# Engineering a nanobody against a Dabb family protein

The target was a Dabb family protein from Actinomycetaceae.

Target sequence: MLRHVVMWKISADKLGSNAVREDVAERLSAELRALVGVVPGIIDLQAGPNCMNDEENWDFGLVVDFEDEEALRNYAVHPAHLEVVKQIRAVVSARVAVDFKF

Starting nanobody, numbered sequentially along the chain: QVQLQESGGGLVQAGGSLRLSCKASGITLSKLDTTWYRQAPGKERELVALISYWGGILTVDSVKGRFTISRDNVQNTVYLEMNNLKPEDTAVYYCNAFDNNTMDDYWGQGTQVTVSS

Structure prediction before any mutation:
Amino acid sequence: MLRHVVMWKISADKLGSNAVREDVAERLSAELRALVGVVPGIIDLQAGPNCMNDEENWDFGLVVDFEDEEALRNYAVHPAHLEVVKQIRAVVSARVAVDFKF
Amino acid sequence: QVQLQESGGGLVQAGGSLRLSCKASGITLSKLDTTWYRQAPGKERELVALISYWGGILTVDSVKGRFTISRDNVQNTVYLEMNNLKPEDTAVYYCNAFDNNTMDDYWGQGTQVTVSS
Repeated sequence: MLRHVVMWKISADKLGSNAVREDVAERLSAELRALVGVVPGIIDLQAGPNCMNDEENWDFGLVVDFEDEEALRNYAVHPAHLEVVKQIRAVVSARVAVDFKF
Repeated sequence: QVQLQESGGGLVQAGGSLRLSCKASGITLSKLDTTWYRQAPGKERELVALISYWGGILTVDSVKGRFTISRDNVQNTVYLEMNNLKPEDTAVYYCNAFDNNTMDDYWGQGTQVTVSS
């Protein structure tokens, strides 16, 4: 199996004046969780905002498991996933990821 | 300096073919997601086809089977091969490259495709 781990940092500059960082992190996490049952090949998915009071922590993250590399590639280009990516791009300044077999 | 340069647009009769090119300088397209968008007059810009840096491909249903996206890593160029063109394919076609790590977004100037009936 393949595990895809991602973390994002929300950009203060990209947020509108009425936007709350924590609310945005939760909304995007919920949209990521909603991909379960919509995108084929997701074995398990967990996403959520940072919950610890540490300014060095990033703002929200994702752990998703796939059968193999092909399933991850299909996820990456799936229309439902791309719609979530579009919303993430609008407010995020940085992304890091690791993919590993287990 | 980063540049994306589209070429290959023009006027073509319905049923004809065109190949669009998006040549990059200052960035490496094999490390980026590259997307062809199009925008018809009075309409919103819409995604047509995407090739991810992993090589995954998406083509929207309205052009599936007629349009093919590909990447040449040696030429640092992404192509859109358009076959069996229809008048409704008339639009300005834009190349976009996106870096998933830096969140940087790059756009070309666009190339006009006009399909006559």

Every binding outcome here was computed from predicted structures, and nothing was measured.

Design 1. The starting nanobody served as the parent sequence for Phe98→His and Asn101→Leu, both in CDR3. Phe98 had rested against target Arg89, and Asn101 had shared a backbone hydrogen bond with target Arg95. The changes made predicted binding weaker, and they were dropped. The variant could not be placed reliably on the target, so either change could have been responsible.

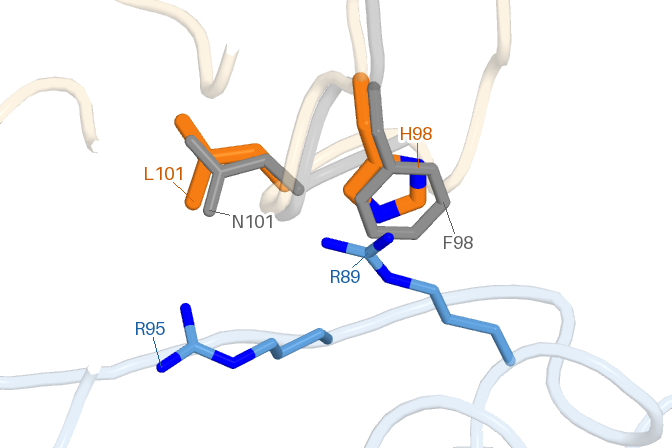
Phe98→His and Asn101→Leu beside target Arg89 and Arg95, with old side chains gray, new ones orange and target residues blue. Here and below, any dashes link polar atoms that lie close in one sampled model; a bond that most other predictions lack is treated as absent in the text.

Design 2. Ile57→Thr was combined with Met103→Leu. Ile57, in CDR2, had grazed target Val77, while Met103, in CDR3, had lain against target Arg89, Val92, Ser93 and Ala94. Computed scoring placed the pair about level with the parent sequence, which was retained. Thr57 still grazed Val77, and Leu103 kept the methionine's partners except Arg89. The binder's Asn101 lost its backbone hydrogen bond, which suggested that this bond was dispensable here.

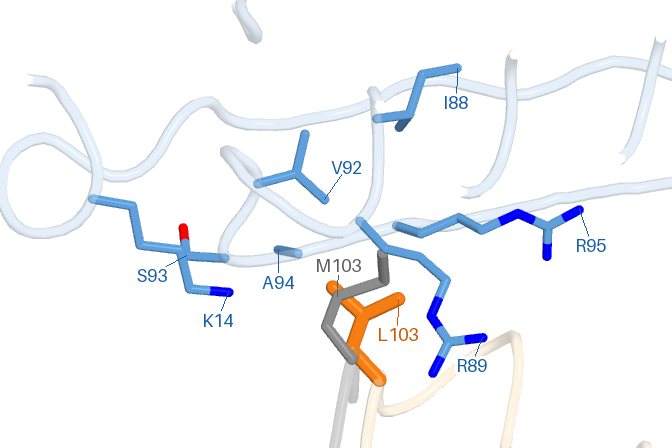
Met103→Leu among target Arg89, Val92, Ser93 and Ala94.

Design 3. The Phe98→Val variant was built from the parent sequence, replacing the ring that met target Arg89. It was predicted to be neither stronger nor weaker, and was set aside. Val98 still lay against Arg89, which gained a salt bridge from binder Asp33 and a hydrogen bond from binder Asn100. These polar contacts may have compensated for the smaller side chain.

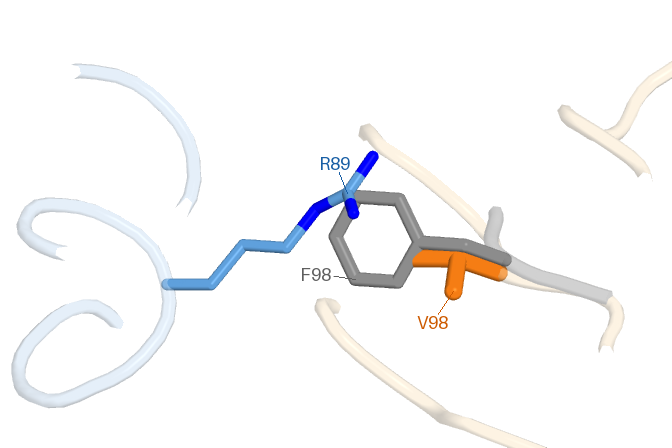
Phe98→Val beside target Arg89.

Design 4. Ser52→Tyr and Gly56→Ser enlarged two CDR2 residues that had lightly touched target Val77. Computationally, this binder bound less favorably than the parent sequence, and it was discarded. No dependable binding geometry emerged. The tyrosine may have crowded the interface, or the loop may have needed glycine's backbone freedom.

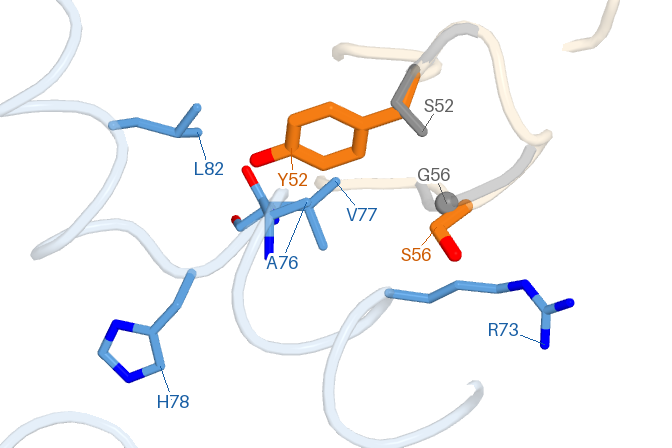
Ser52→Tyr and Gly56→Ser, laid onto the parent's pose, near target Arg73, Ala76 and Val77.

Design 5. Asn100→Ile and Thr102→Pro altered CDR3 residues that had brushed target Arg95 and Ser93, respectively. Together they made modelled binding weaker, and neither was kept. The structure of the complex was uncertain. Isoleucine removed a polar amide and proline restricted the backbone, either of which could have unsettled the loop.

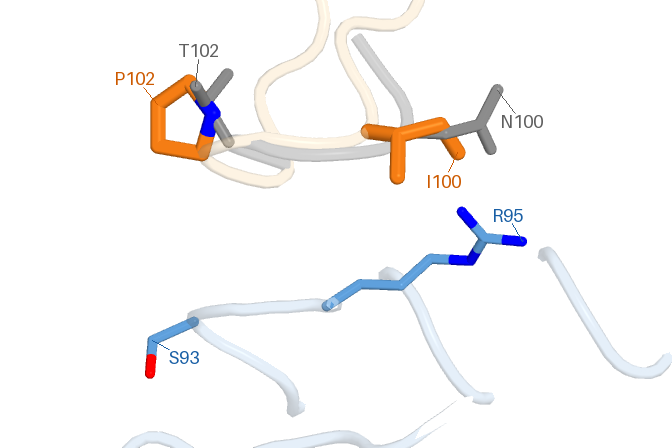
Asn100→Ile and Thr102→Pro near target Ser93 and Arg95.

Design 6. Phe98→His and Asn100→His replaced the ring against target Arg89 and the amide just within reach of target Arg95. Predicted scoring put the pair below the parent sequence, which stayed in place. No trustworthy contacts could be read. Both designs containing His98 had now fared worse, but each carried a second change, so the histidine could not be blamed alone.

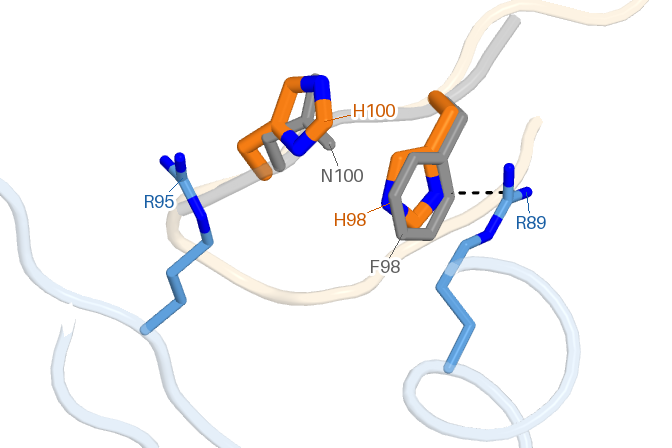
Phe98→His and Asn100→His beside target Arg89 and Arg95.

Design 7. A variant was built with Leu50→Lys and Leu58→Lys in CDR2. Both leucines had contacted target Leu82, and Leu58 had also met target Pro79. The variant was predicted to be the weaker binder and was rejected. Its position on the target was unresolved, plausibly because charged side chains suited this nonpolar patch poorly.

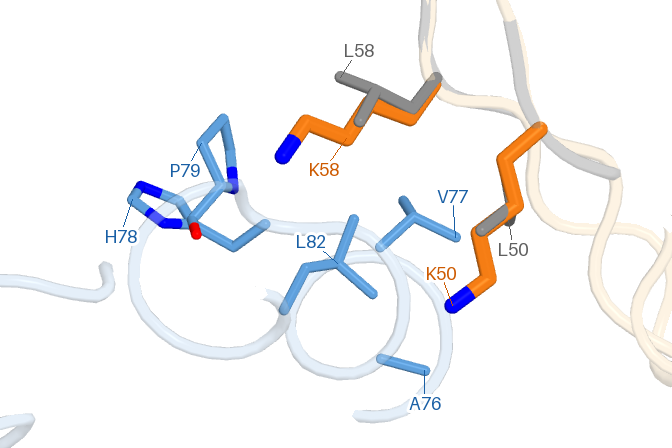
Leu50→Lys and Leu58→Lys, laid onto the parent's pose, near target Val77, Pro79 and Leu82.

Design 8. Thr102→Ala trimmed a CDR3 side chain that had only skimmed target Ser93. Computationally, the variant bound comparably to the parent sequence, and it was not adopted. The threonine hydroxyl seemed to contribute little, although the modelled complex was too uncertain to confirm this.

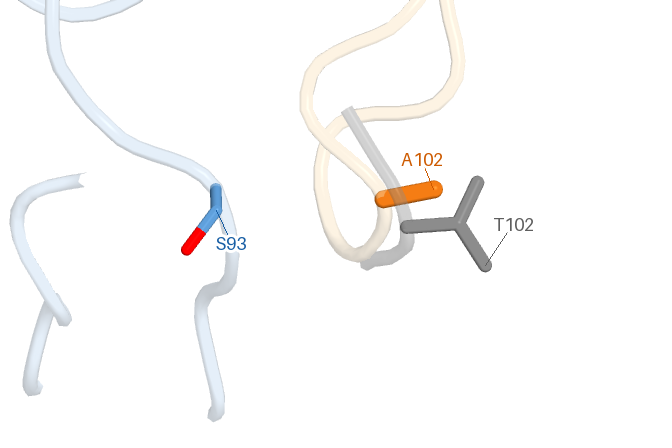
Thr102→Ala beside target Ser93.

Design 9. Leu58→Tyr was paired with Met103→Gln. Leu58 had sat against target Pro79 and Leu82, and Met103 against target Arg89, Val92, Ser93 and Ala94. The changes made predicted binding stronger, and this design became the parent sequence. Tyr58 kept the leucine's partners, whereas Gln103 retained only Val92 and Ser93. Elsewhere in the binder, Trp54 reached target His4 and Leu50 eased away from Leu82. An aromatic ring may have covered the proline better, or glutamine may have suited the partly polar surface near Ser93, but the two effects were not separated.

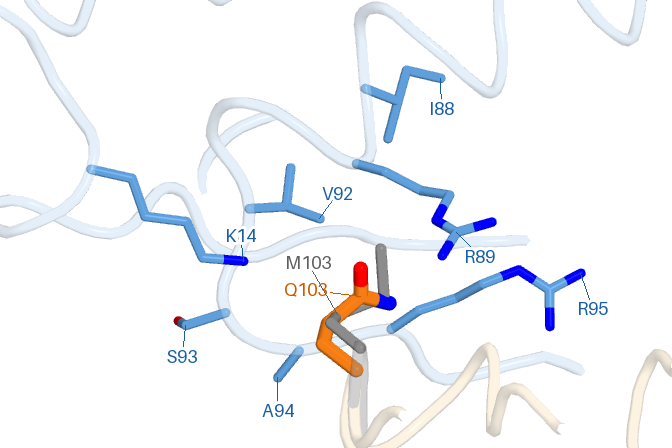
Met103→Gln among target Arg89, Val92, Ser93 and Ala94.

Design 10. Leu50→Gly removed a side chain that by now made only glancing contact with target Val77 and Leu82. Computed scoring placed it far below the parent sequence, so Leu50 stayed. No reliable complex was obtained, and such light contacts did not explain so large a loss. The leucine may have supported neighboring binder residues, or glycine may have loosened the base of CDR2.

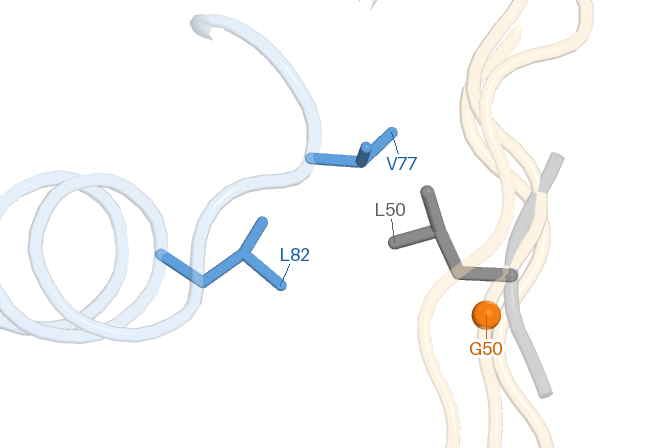
Leu50→Gly near target Val77 and Leu82.

Design 11. The Asn100→Trp variant was built from the parent sequence, in which Asn100 lay against target Arg95. It was predicted to be by far the weaker binder and was abandoned. Its placement was doubtful, but the bulky indole may not have fitted. Every replacement of Asn100 had appeared in a poorer design, consistent with a need for its compact amide, though only this one was tested alone.

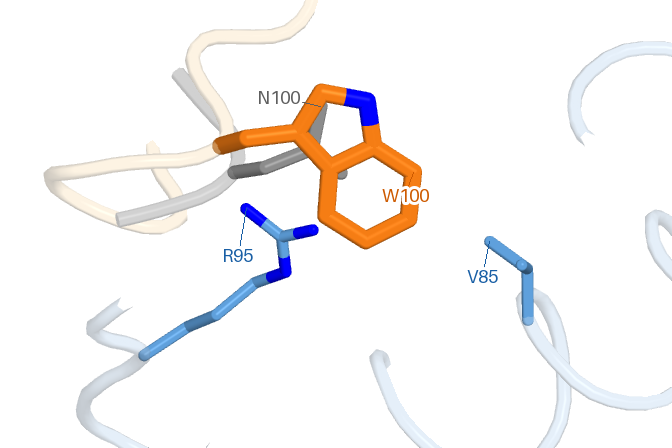
Asn100→Trp near target Val85 and Arg95.

Design 12. Leu50→Tyr and Tyr58→Gly shifted the aromatic ring within CDR2. Leu50 had grazed target Val77 and Leu82, and Tyr58 had covered target Pro79 and Leu82. Computationally, this binder bound much less favorably than the parent sequence, which was kept. No clear binding mode was found. A ring at position 50 apparently could not replace the one removed from 58, and may have caused crowding of its own.

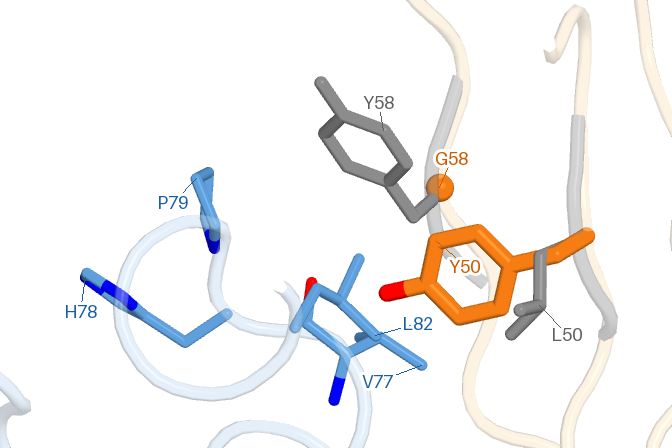
Leu50→Tyr and Tyr58→Gly, laid onto the parent's pose, near target Val77, Pro79 and Leu82.

Design 13. Ser52→Gly and Tyr58→Arg altered the serine that brushed target Val77 and the ring on target Pro79 and Leu82. They made predicted binding weaker and were dropped. The new contacts could not be established. As with the lysines, charge beside the nonpolar patch was a plausible cause, although Gly52 could also have made the loop too flexible.

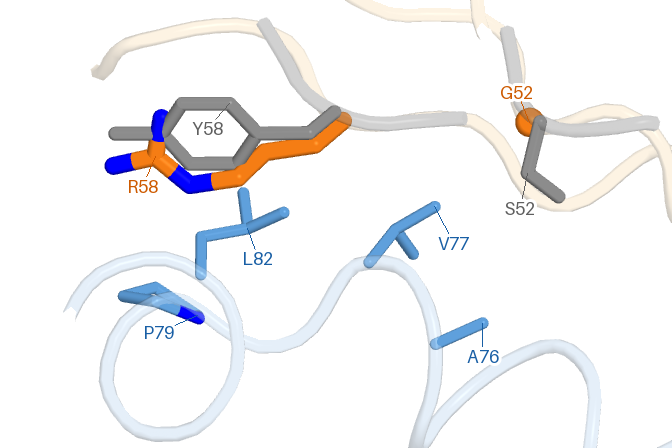
Ser52→Gly and Tyr58→Arg near target Val77, Pro79 and Leu82.

Design 14. Gly55→Tyr accompanied Tyr58→Asp in CDR2. Gly55 had no lasting contact with the target, while Tyr58 had rested on target Pro79 and Leu82. Predicted scoring put the pair far below the parent sequence, and neither was carried forward. The modelled arrangement was unreliable. A short, charged aspartate probably matched the nonpolar patch badly, and replacing glycine may have strained the loop.

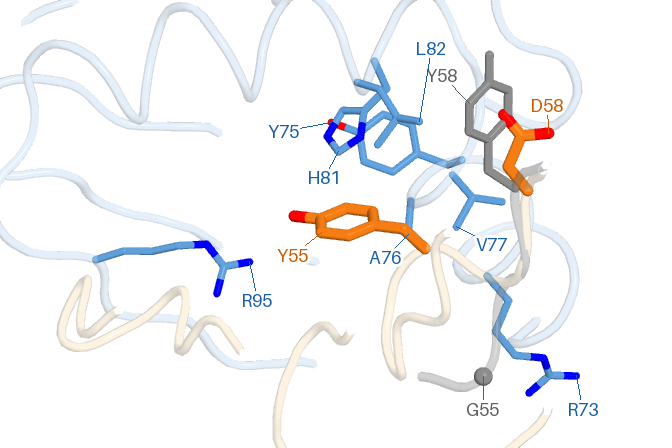
Gly55→Tyr and Tyr58→Asp, laid onto the parent's pose, near target Arg73, Ala76, Val77 and Leu82.

Design 15. A variant was built with Leu32→Phe and Trp54→Tyr. Leu32, in CDR1, had no persistent target contact, whereas Trp54, in CDR2, had nestled against target His4, Leu72, Arg73 and Ala76. The variant was predicted to be by far the stronger binder and became the parent sequence. Tyr54 lost His4 but kept the other partners, adding a backbone hydrogen bond with target Arg73 and a hydrogen bond to target Asp99. A ring bearing a hydroxyl probably suited this mixed polar and nonpolar site. Phe32 stayed out of steady contact, but an indirect contribution could not be excluded.

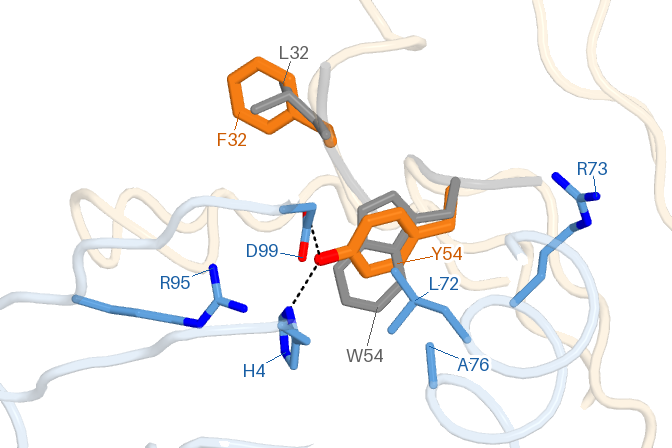
Leu32→Phe and Trp54→Tyr, shown with target His4, Leu72, Arg73, Ala76 and Asp99.

Design 16. Tyr53→Asp replaced a CDR2 ring that had just reached target Arg95. Computationally, this binder bound more favorably than the parent sequence, and the change was kept. Asp53 made no steady target contact itself. Binder Tyr54 now pressed against target His4 and Asp99 instead of Ala76, and the salt bridge to target Arg89 passed from binder Asp105 to Asp33. The gain may have reflected this resettling, or a longer-range attraction between the aspartate and the target's arginines.

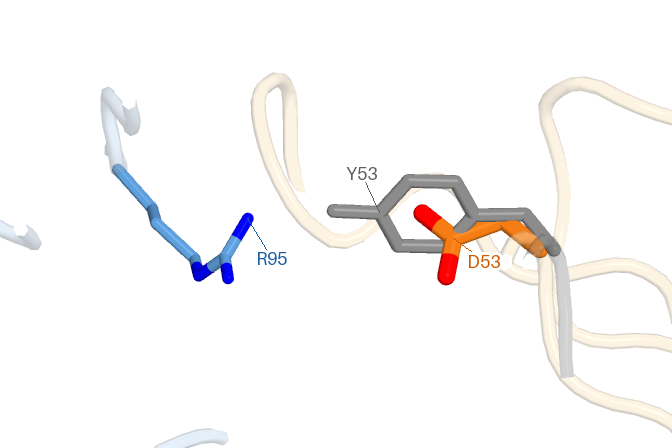
Tyr53→Asp near target Arg95.

Design 16 was the best overall. It carried Leu32→Phe, Tyr53→Asp, Trp54→Tyr, Leu58→Tyr and Met103→Gln, had a confidently modelled interface, and was predicted to bind far better than the starting nanobody.

Final sequence: QVQLQESGGGLVQAGGSLRLSCKASGITLSKFDTTWYRQAPGKERELVALISDYGGIYTVDSVKGRFTISRDNVQNTVYLEMNNLKPEDTAVYYCNAFDNNTQDDYWGQGTQVTVSS

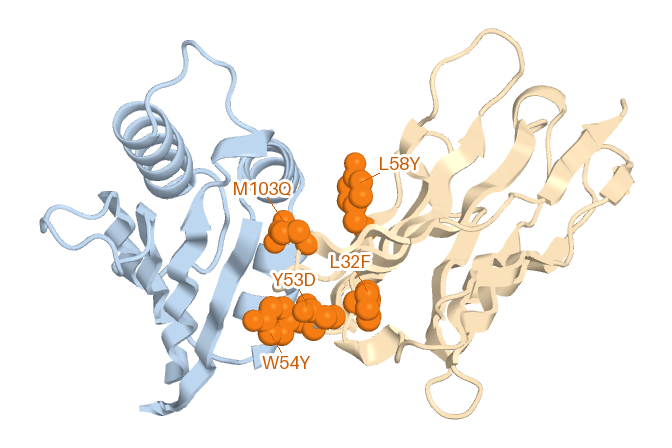
The whole final complex, with the target pale blue, the binder pale orange and the side chains that differ from the start as orange spheres.

Against this target, the predictions favored two tyrosines in the binder's CDR2. Tyr54 combined packing against target His4, Leu72 and Arg73 with hydrogen bonds to Arg73 and Asp99, while Tyr58 covered target Pro79 and Leu82. Each arrived with a second change, so their importance was inferred. Single changes favored aspartate over tyrosine at binder position 53 and leucine over glycine at 50.

Around the target's Arg89 and Arg95, the favored binder was largely polar. Arg89 received a salt bridge from binder Asp33, a hydrogen bond from Asn100 and nonpolar contact from Phe98, where valine had also been tolerated. Binder Asn100 and Asn101 lay against Arg95, with Asn101 hydrogen bonding to it, and the more permissive position 103 met target Val92 and Ser93. The predictions argued against glycine at binder position 50 and tryptophan at 100. Less directly, paired changes argued against charge or glycine at 58, histidine at 98, and replacing the small CDR2 residues Ser52, Gly55 and Gly56.